The target is urease accessory protein UreF from Alphaproteobacteria, possibly just one domain of it: MTTGLLLRAFQHVDSQFPSGGFAFSQGLEAASQLQDLLGPFDPETSVTVQINNRWAGADRVALVRAYRCGGDLSTLAEVDAEVEASTCNDLLRAGSRRNGIGLLTSHARIGRPEASRYREMIRSSLAFGHLTVVQGLIWRSLGIDESTAILMSGYQAATSLTTAAIRLGLVGAIEAQVVLERSLDRVAALADDPVATGQPLQSFIPLSEIAVAMHGTSGQRLFSN

The starting binder is a nanobody (VHH): QVQLVESGGGSAQPGGSLRLSCAVSGSTSGIFVMGWFRQAPGKQRELVARIYRASGVTNYADSVKGRFTISRDNGWNTVYLQSNSLKPEDSAVYYCNVATYNFLFEDTNEYWGQGTQVTVSS

In silico complex, binder last:
Amino acid sequence: MTTGLLLRAFQHVDSQFPSGGFAFSQGLEAASQLQDLLGPFDPETSVTVQINNRWAGADRVALVRAYRCGGDLSTLAEVDAEVEASTCNDLLRAGSRRNGIGLLTSHARIGRPEASRYREMIRSSLAFGHLTVVQGLIWRSLGIDESTAILMSGYQAATSLTTAAIRLGLVGAIEAQVVLERSLDRVAALADDPVATGQPLQSFIPLSEIAVAMHGTSGQRLFSN
Amino acid sequence: QVQLVESGGGSAQPGGSLRLSCAVSGSTSGIFVMGWFRQAPGKQRELVARIYRASGVTNYADSVKGRFTISRDNGWNTVYLQSNSLKPEDSAVYYCNVATYNFLFEDTNEYWGQGTQVTVSS
């Protein structure tokens, strides 16, 4: 990968564009609030579970599948529809669409043709605009290679989770840097796992999603694979 | 050019069922998604259900989840909407919709049926 493309990758991981941080902070907050019901809560364990499962088996897979669509927007819409159908939590599903549409709108305003075309499909209700799908489209259109796009996605997941842990008071700033370093090591190890053509998005119910499902007296049922 | 003809509309009692059909003909090779929309008087047209050709993935509006089922025949000549547990608020004109994607020109085209009335008495 060229030096210029590497610097573009840095731009987009540190970018002013919307990211998925809200969804990660919601899951982490829910898990911490059930500490008295579920036993001692370890913030680093929760971060690790979300990276090993939600990121590695769902977000990363969706990103790679969207990246590989190669500008075929009808195939991209199929991946987008699968993300919509497999995201059982209403709040996370709406947040993913909101963040993805925000990212897409920013790139359309900059004048990126692929962003404008897919935005038209979303306006026509032919697609949904989930963040991982939009990231796959946009990062490929920028010339970022697939392996780098995977690392960008994992870096954002790790930084979003550790930032949320600080904001929630679960870890101090120095402890957060240690957790982040270990989380990035996990991202690097998981990024090499192959993604098969048409690999299904892993249905995963992390502790955080179970905690949200058990909130209050509503007694929601757990979603399964 | 794609032609769409809806049928199966009519009147139903609350809690009843209707099965809507949409016959699809013409140049169908570029179709990637089919669906149903509805429009009640004084309201905007809204998506009800959608089915994607390659994956078979279905998506539903929240207001109809668990009550409505979209399906199609193997040849993609007919799209169905099985509408169960009907409520008065389901009363609307229901439209079949199909979209095609042209890979060479990177554009989409949408086709609409004439609509079929569904009325659920109160």

Residues are numbered sequentially along each chain, not by an antibody scheme. The site combines a helical stretch of the target, carrying the small A77 and A81 and the acidic E78 and E82, with a helix-and-loop segment running from R117 to F128. The nanobody's CDR2 meets the acidic stretch and the loop, while CDR1 and CDR3 gather around target S74, M121 and L126. Nothing here has been measured: structures and outcomes alike are computed predictions.

Each trial edits the running best, at first the starting nanobody. Trial 1 is Y101→N + E110→Y, both in CDR3. Y101 rests against target L73 and S74, while E110 hydrogen-bonds to target S124 and touches L126. The pair is predicted to be very harmful. The variant has no reliable placement on the target. Losing the aromatic ring, the hydrogen bond or both could be responsible.

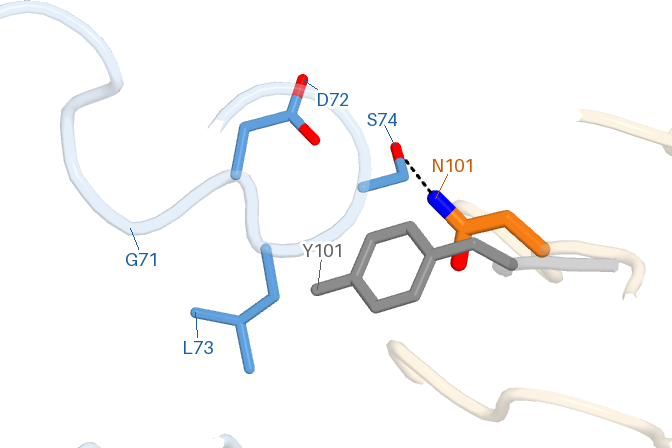
Y101→N beside target G71, D72, L73 and S74, with the old side chain gray, the new one orange and target residues blue. Throughout, dashed lines are the polar contacts of just the one model drawn; the description keeps to bonds found in a majority of the models.

Trial 2 makes Y52→R + V57→I in CDR2. Y52 spans the site, lying against target A77, E78 and A81 and hydrogen-bonding to the backbone of L126. V57 touches target A81 and E82. Together the edits are predicted to be severely harmful, and the complex becomes too uncertain to read. Arginine may be a poor substitute for a flat ring over two alanines, although isoleucine could contribute too.

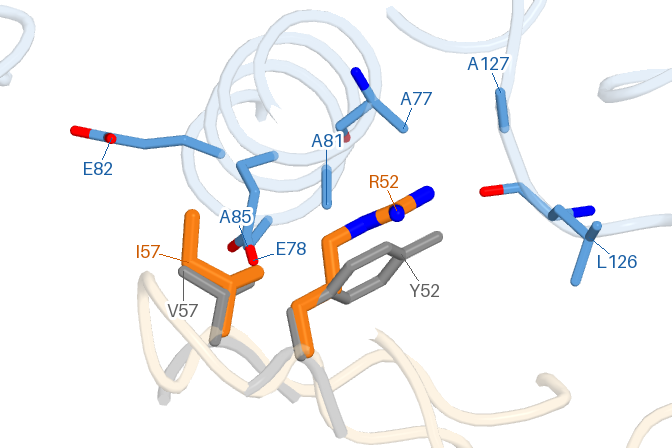
Y52→R + V57→I, laid onto the earlier pose, near target A77, E78, A81, E82 and L126.

In trial 3, V57→K alone replaces the valine that sits on target A81 and E82. This is predicted to be highly harmful, with no dependable pose emerging. Lysine might seem a natural partner for the nearby glutamates, but a compact, uncharged side chain probably fits over A81 better.

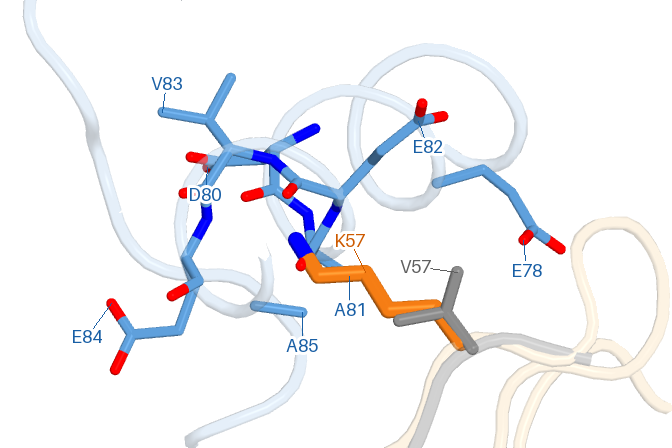
V57→K, laid onto the earlier pose, near target E78, A81, E82 and A85.

Trial 4 combines Y52→R + E110→D, changing the ring on target A77, E78 and A81 and shortening the side chain that reaches target S124. The predicted effect is very harmful, and the nanobody's position is again unresolved. Both variants containing R52 fare badly, which casts suspicion on it without isolating it.

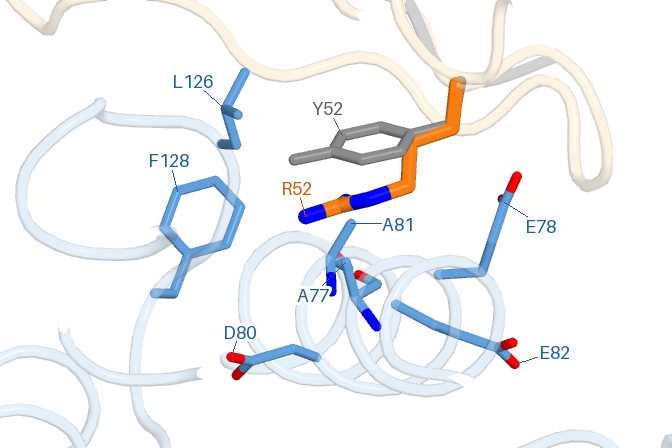
Y52→R, laid onto the earlier pose, among target A77, E78, A81, L126 and F128.

Trial 5 is A54→N + E106→Q. A54 in CDR2 hydrogen-bonds to target E78 through its backbone, and E106 in CDR3 forms a salt bridge with target R117. The combination is predicted to be helpful and becomes the running best. N54 keeps the backbone bond and adds a side-chain hydrogen bond and packing against E78. Q106 stays against R117, trading the salt bridge for a hydrogen bond. A fuller grip on E78 is a plausible reason, though either edit could supply the gain.

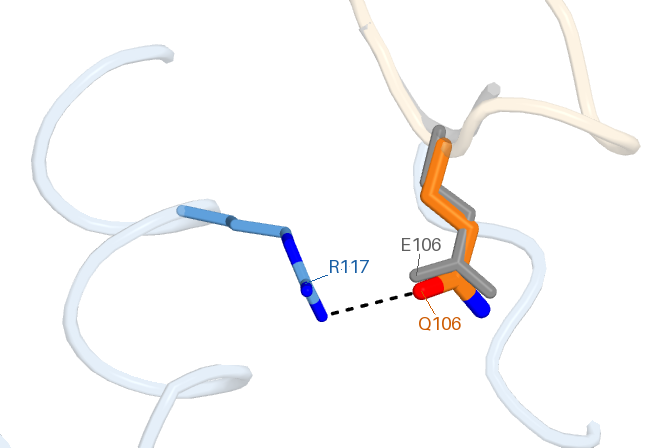
E106→Q next to target R117.

Trial 6 brings F103→A + D107→T to CDR3. In the running best, F103 leans on target D72, and D107 has no lasting contact. These edits are predicted to be helpful, and both are carried forward. Neither new residue holds the target. Elsewhere, binder F32 gains contact with target A77 and binder Y52 with target F128, while binder R50 stops packing on target L126 and binder N59 loses a hydrogen bond to target A81. The contacts offer no clear explanation.

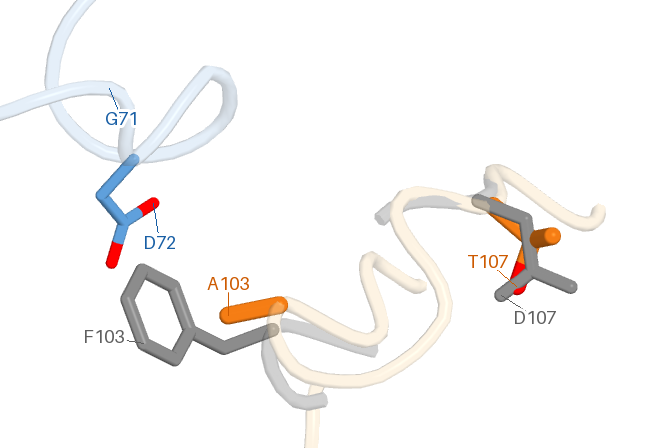
F103→A + D107→T with target G71 and D72.

Trial 7, T58→S, trims a CDR2 residue that makes no stable contact. It is predicted to be harmless but brings no gain, so the running best stands. S58 only grazes target A85, and binder F32 slips off target A77. The missing methyl group probably does little at this interface.

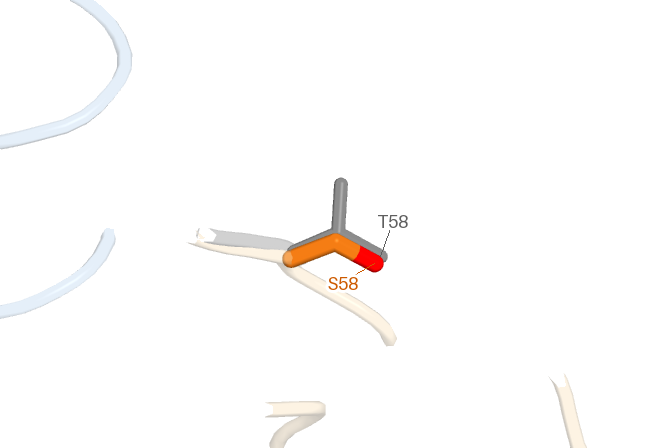
T58→S, with no target residue close enough to draw.

Trial 8 pairs N54→S + V57→N, altering the amide bonded to target E78 and the valine on target A81 and E82. The result is predicted to be harmful. S54 retains only the backbone bond, N57 merely brushes the helix, and binder F32 loses target A77. Looser packing along this helix is a likely cause.

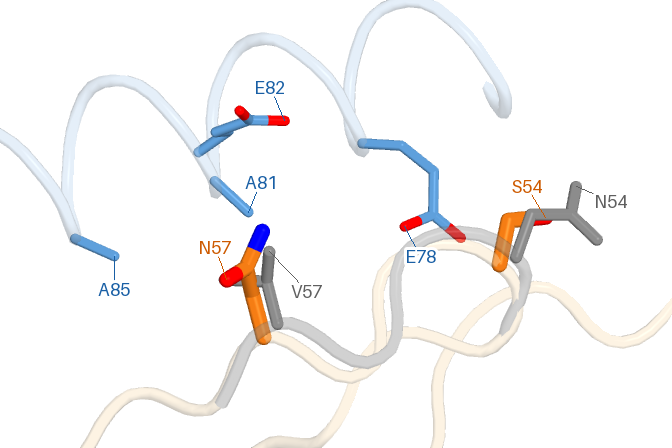
N54→S + V57→N facing target E78, A81, E82 and A85.

Trial 9 is Y52→V + T108→M. Y52 now touches target F128 as well as its original partners, while T108 in CDR3 only skims target M121 and L126. This pair is predicted to be harmful. M108 settles against both of those residues, but V52 keeps only E78, and neighbouring binder N54 loses its backbone bond. Binder F32 also loses contacts, while F37 and R50 gain some. The gains apparently cannot replace the tyrosine's reach across the site.

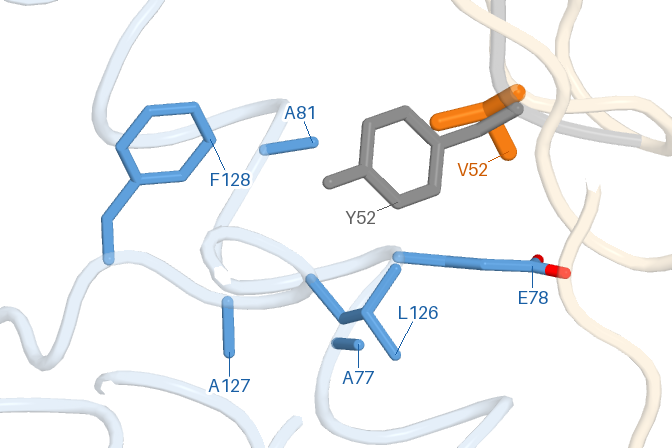
Y52→V with target A77, E78, A81, L126 and F128.

In trial 10, R53→P + N54→T changes one CDR2 residue that lightly touches target E78 and another that hydrogen-bonds to it. The edits are predicted to be harmful. P53 has no stable contact and T54 hardly reaches E78. Binder N59 regains its bond to target A81, but binder Y52 leaves target F128. Proline or the branched threonine may distort the loop around the glutamate.

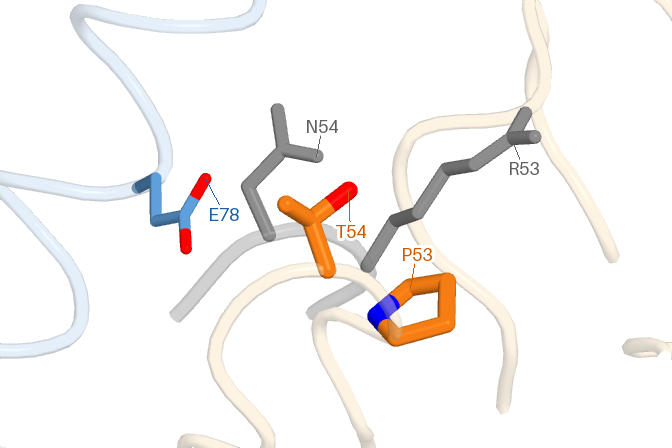
R53→P + N54→T beside target E78.

Trial 11, R50→L, replaces a CDR2 arginine that hydrogen-bonds to the backbone of target S125. The edit is predicted to be helpful and joins the running best. L50 itself only brushes target S125 and F128. Around it, binder F37 packs against target S125, binder N59 bonds to the backbone of target A81, and binder Y101 reaches target M121, though the F32 contact with A77 and the Y52 contact with F128 disappear. A smaller, neutral side chain may let its neighbours settle more favourably.

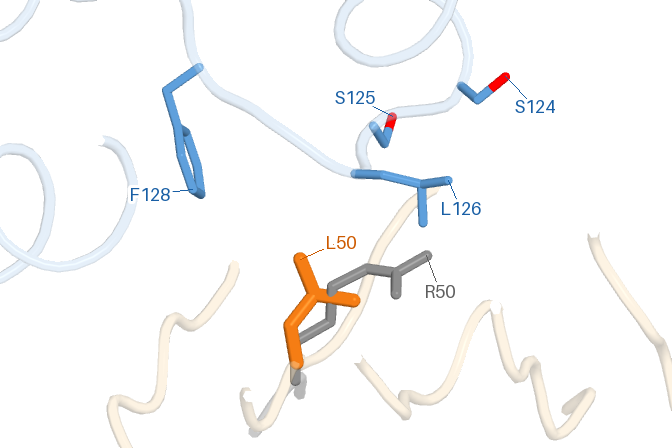
R50→L near target S124, S125, L126 and F128.

Trial 12 makes A99→P in CDR3, where the alanine lies against target L126. Proline here is predicted to be very harmful. It still touches L126, but binder Y101 loses target D72 and L73, and binder N54 no longer packs on target E78. Binder T107 gains a hydrogen bond to target S124, while binder D62 approaches the like-charged target D90. Proline's constrained backbone probably redirects CDR3 and shifts the nanobody.

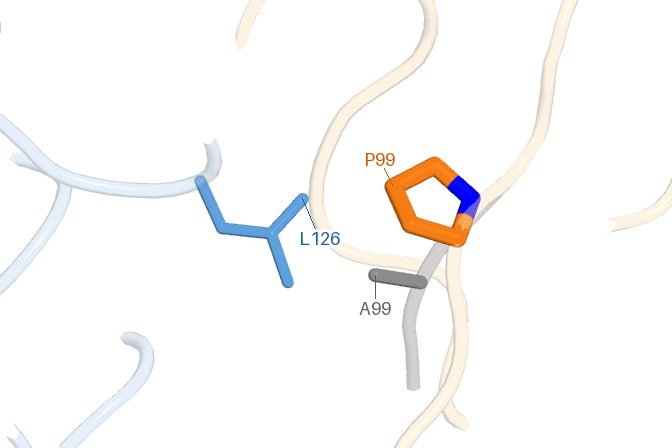
A99→P against target L126.

Trial 13 is G30→S + N54→S. G30 in CDR1 has no persistent contact, whereas N54 grips target E78. The pair is predicted to be harmless, and the running best stays as it is. S30 remains off the target, and S54 bonds to E78 through both backbone and side chain, suggesting that a hydroxyl can stand in for the amide.

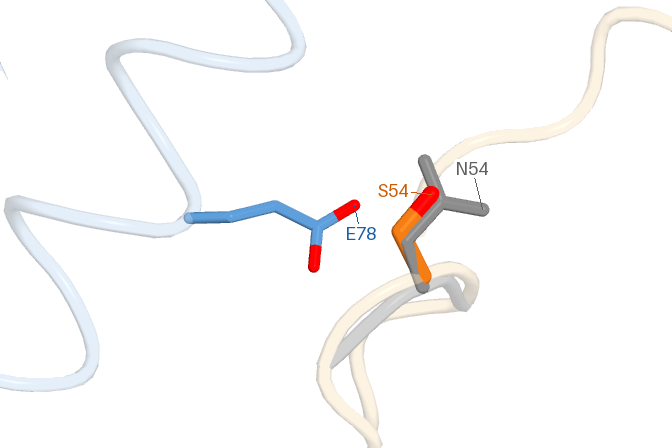
N54→S beside target E78.

Trial 14, N54→S + V57→Q, changes the residues on target E78 and on A81 and E82. These edits are predicted to be harmless, with no advantage, and are not kept. S54 makes only the backbone bond, but Q57 preserves the valine's contacts, perhaps through its longer carbon chain. This points to N57 as the trouble in trial 8, although that variant also carries R50.

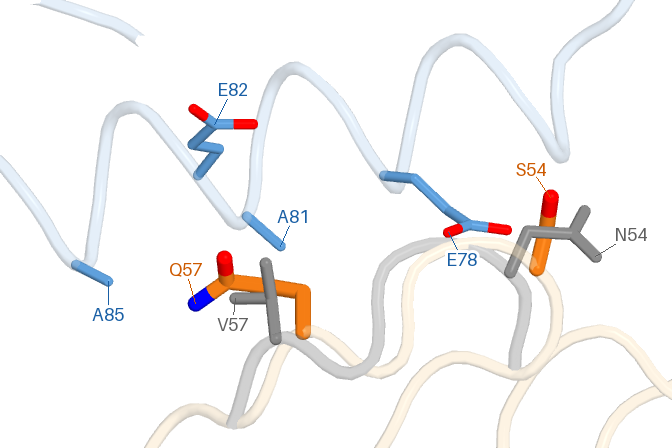
N54→S + V57→Q along target E78, A81, E82 and A85.

Trial 15 is N59→I, at a CDR2 residue that bonds to the backbone of target A81 and touches F128. The swap is predicted to be harmless and leaves the running best in place. I59 lies against target A81, E84, A85 and F128, so broader packing seems to offset the lost hydrogen bond.

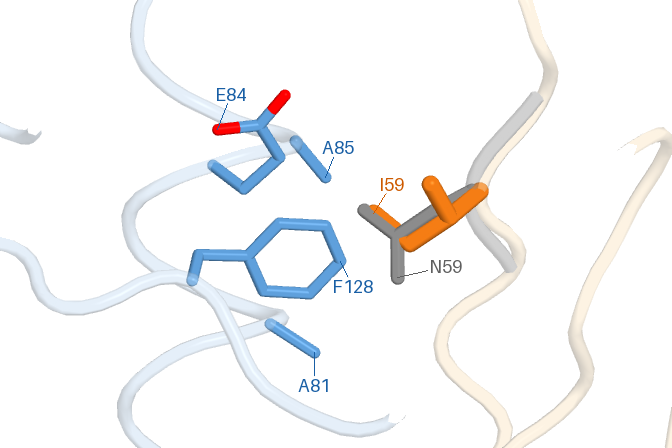
N59→I with target A81, E84, A85 and F128.

The overall best comes from trial 11, carries R50→L + A54→N + F103→A + E106→Q + D107→T, and is predicted to be far better than the start: QVQLVESGGGSAQPGGSLRLSCAVSGSTSGIFVMGWFRQAPGKQRELVALIYRNSGVTNYADSVKGRFTISRDNGWNTVYLQSNSLKPEDSAVYYCNVATYNALFQTTNEYWGQGTQVTVSS

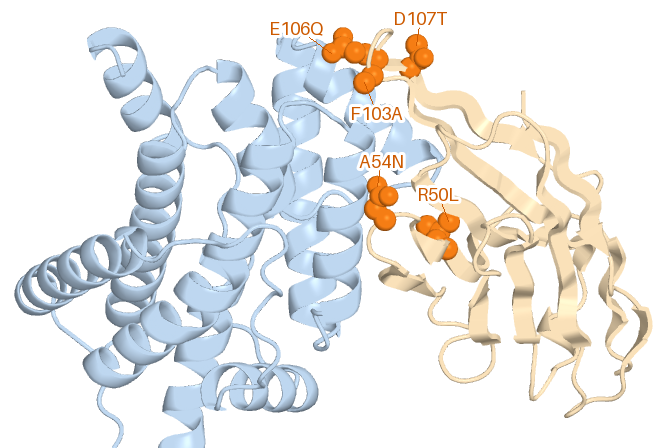
The final complex, with the target pale blue, the binder pale orange and side chains that differ from the start as orange spheres.

The predictions favour a binder whose CDR2 fits closely over the target's acidic helix. That means tyrosine at binder position 52 to bridge the helix and target L126, asparagine or serine at 54 alongside S55 to hydrogen-bond with target E78, and an uncharged side chain at 57, such as valine or glutamine, that packs on target A81 and E82. Leucine is preferred to arginine at 50, while 59 accepts asparagine or isoleucine.

In CDR3, the favoured design keeps a small A99 on target L126, an aromatic Y101 on target L73 and S74, and E110 bonded to target S124. It does without a salt bridge at 106 or a ring at 103. The predictions argue against lysine at 57, despite the acidic surroundings, and against proline at 99. On the weaker evidence of paired edits, they also discourage replacing either tyrosine, putting asparagine at 57, or placing proline and threonine at 53 and 54.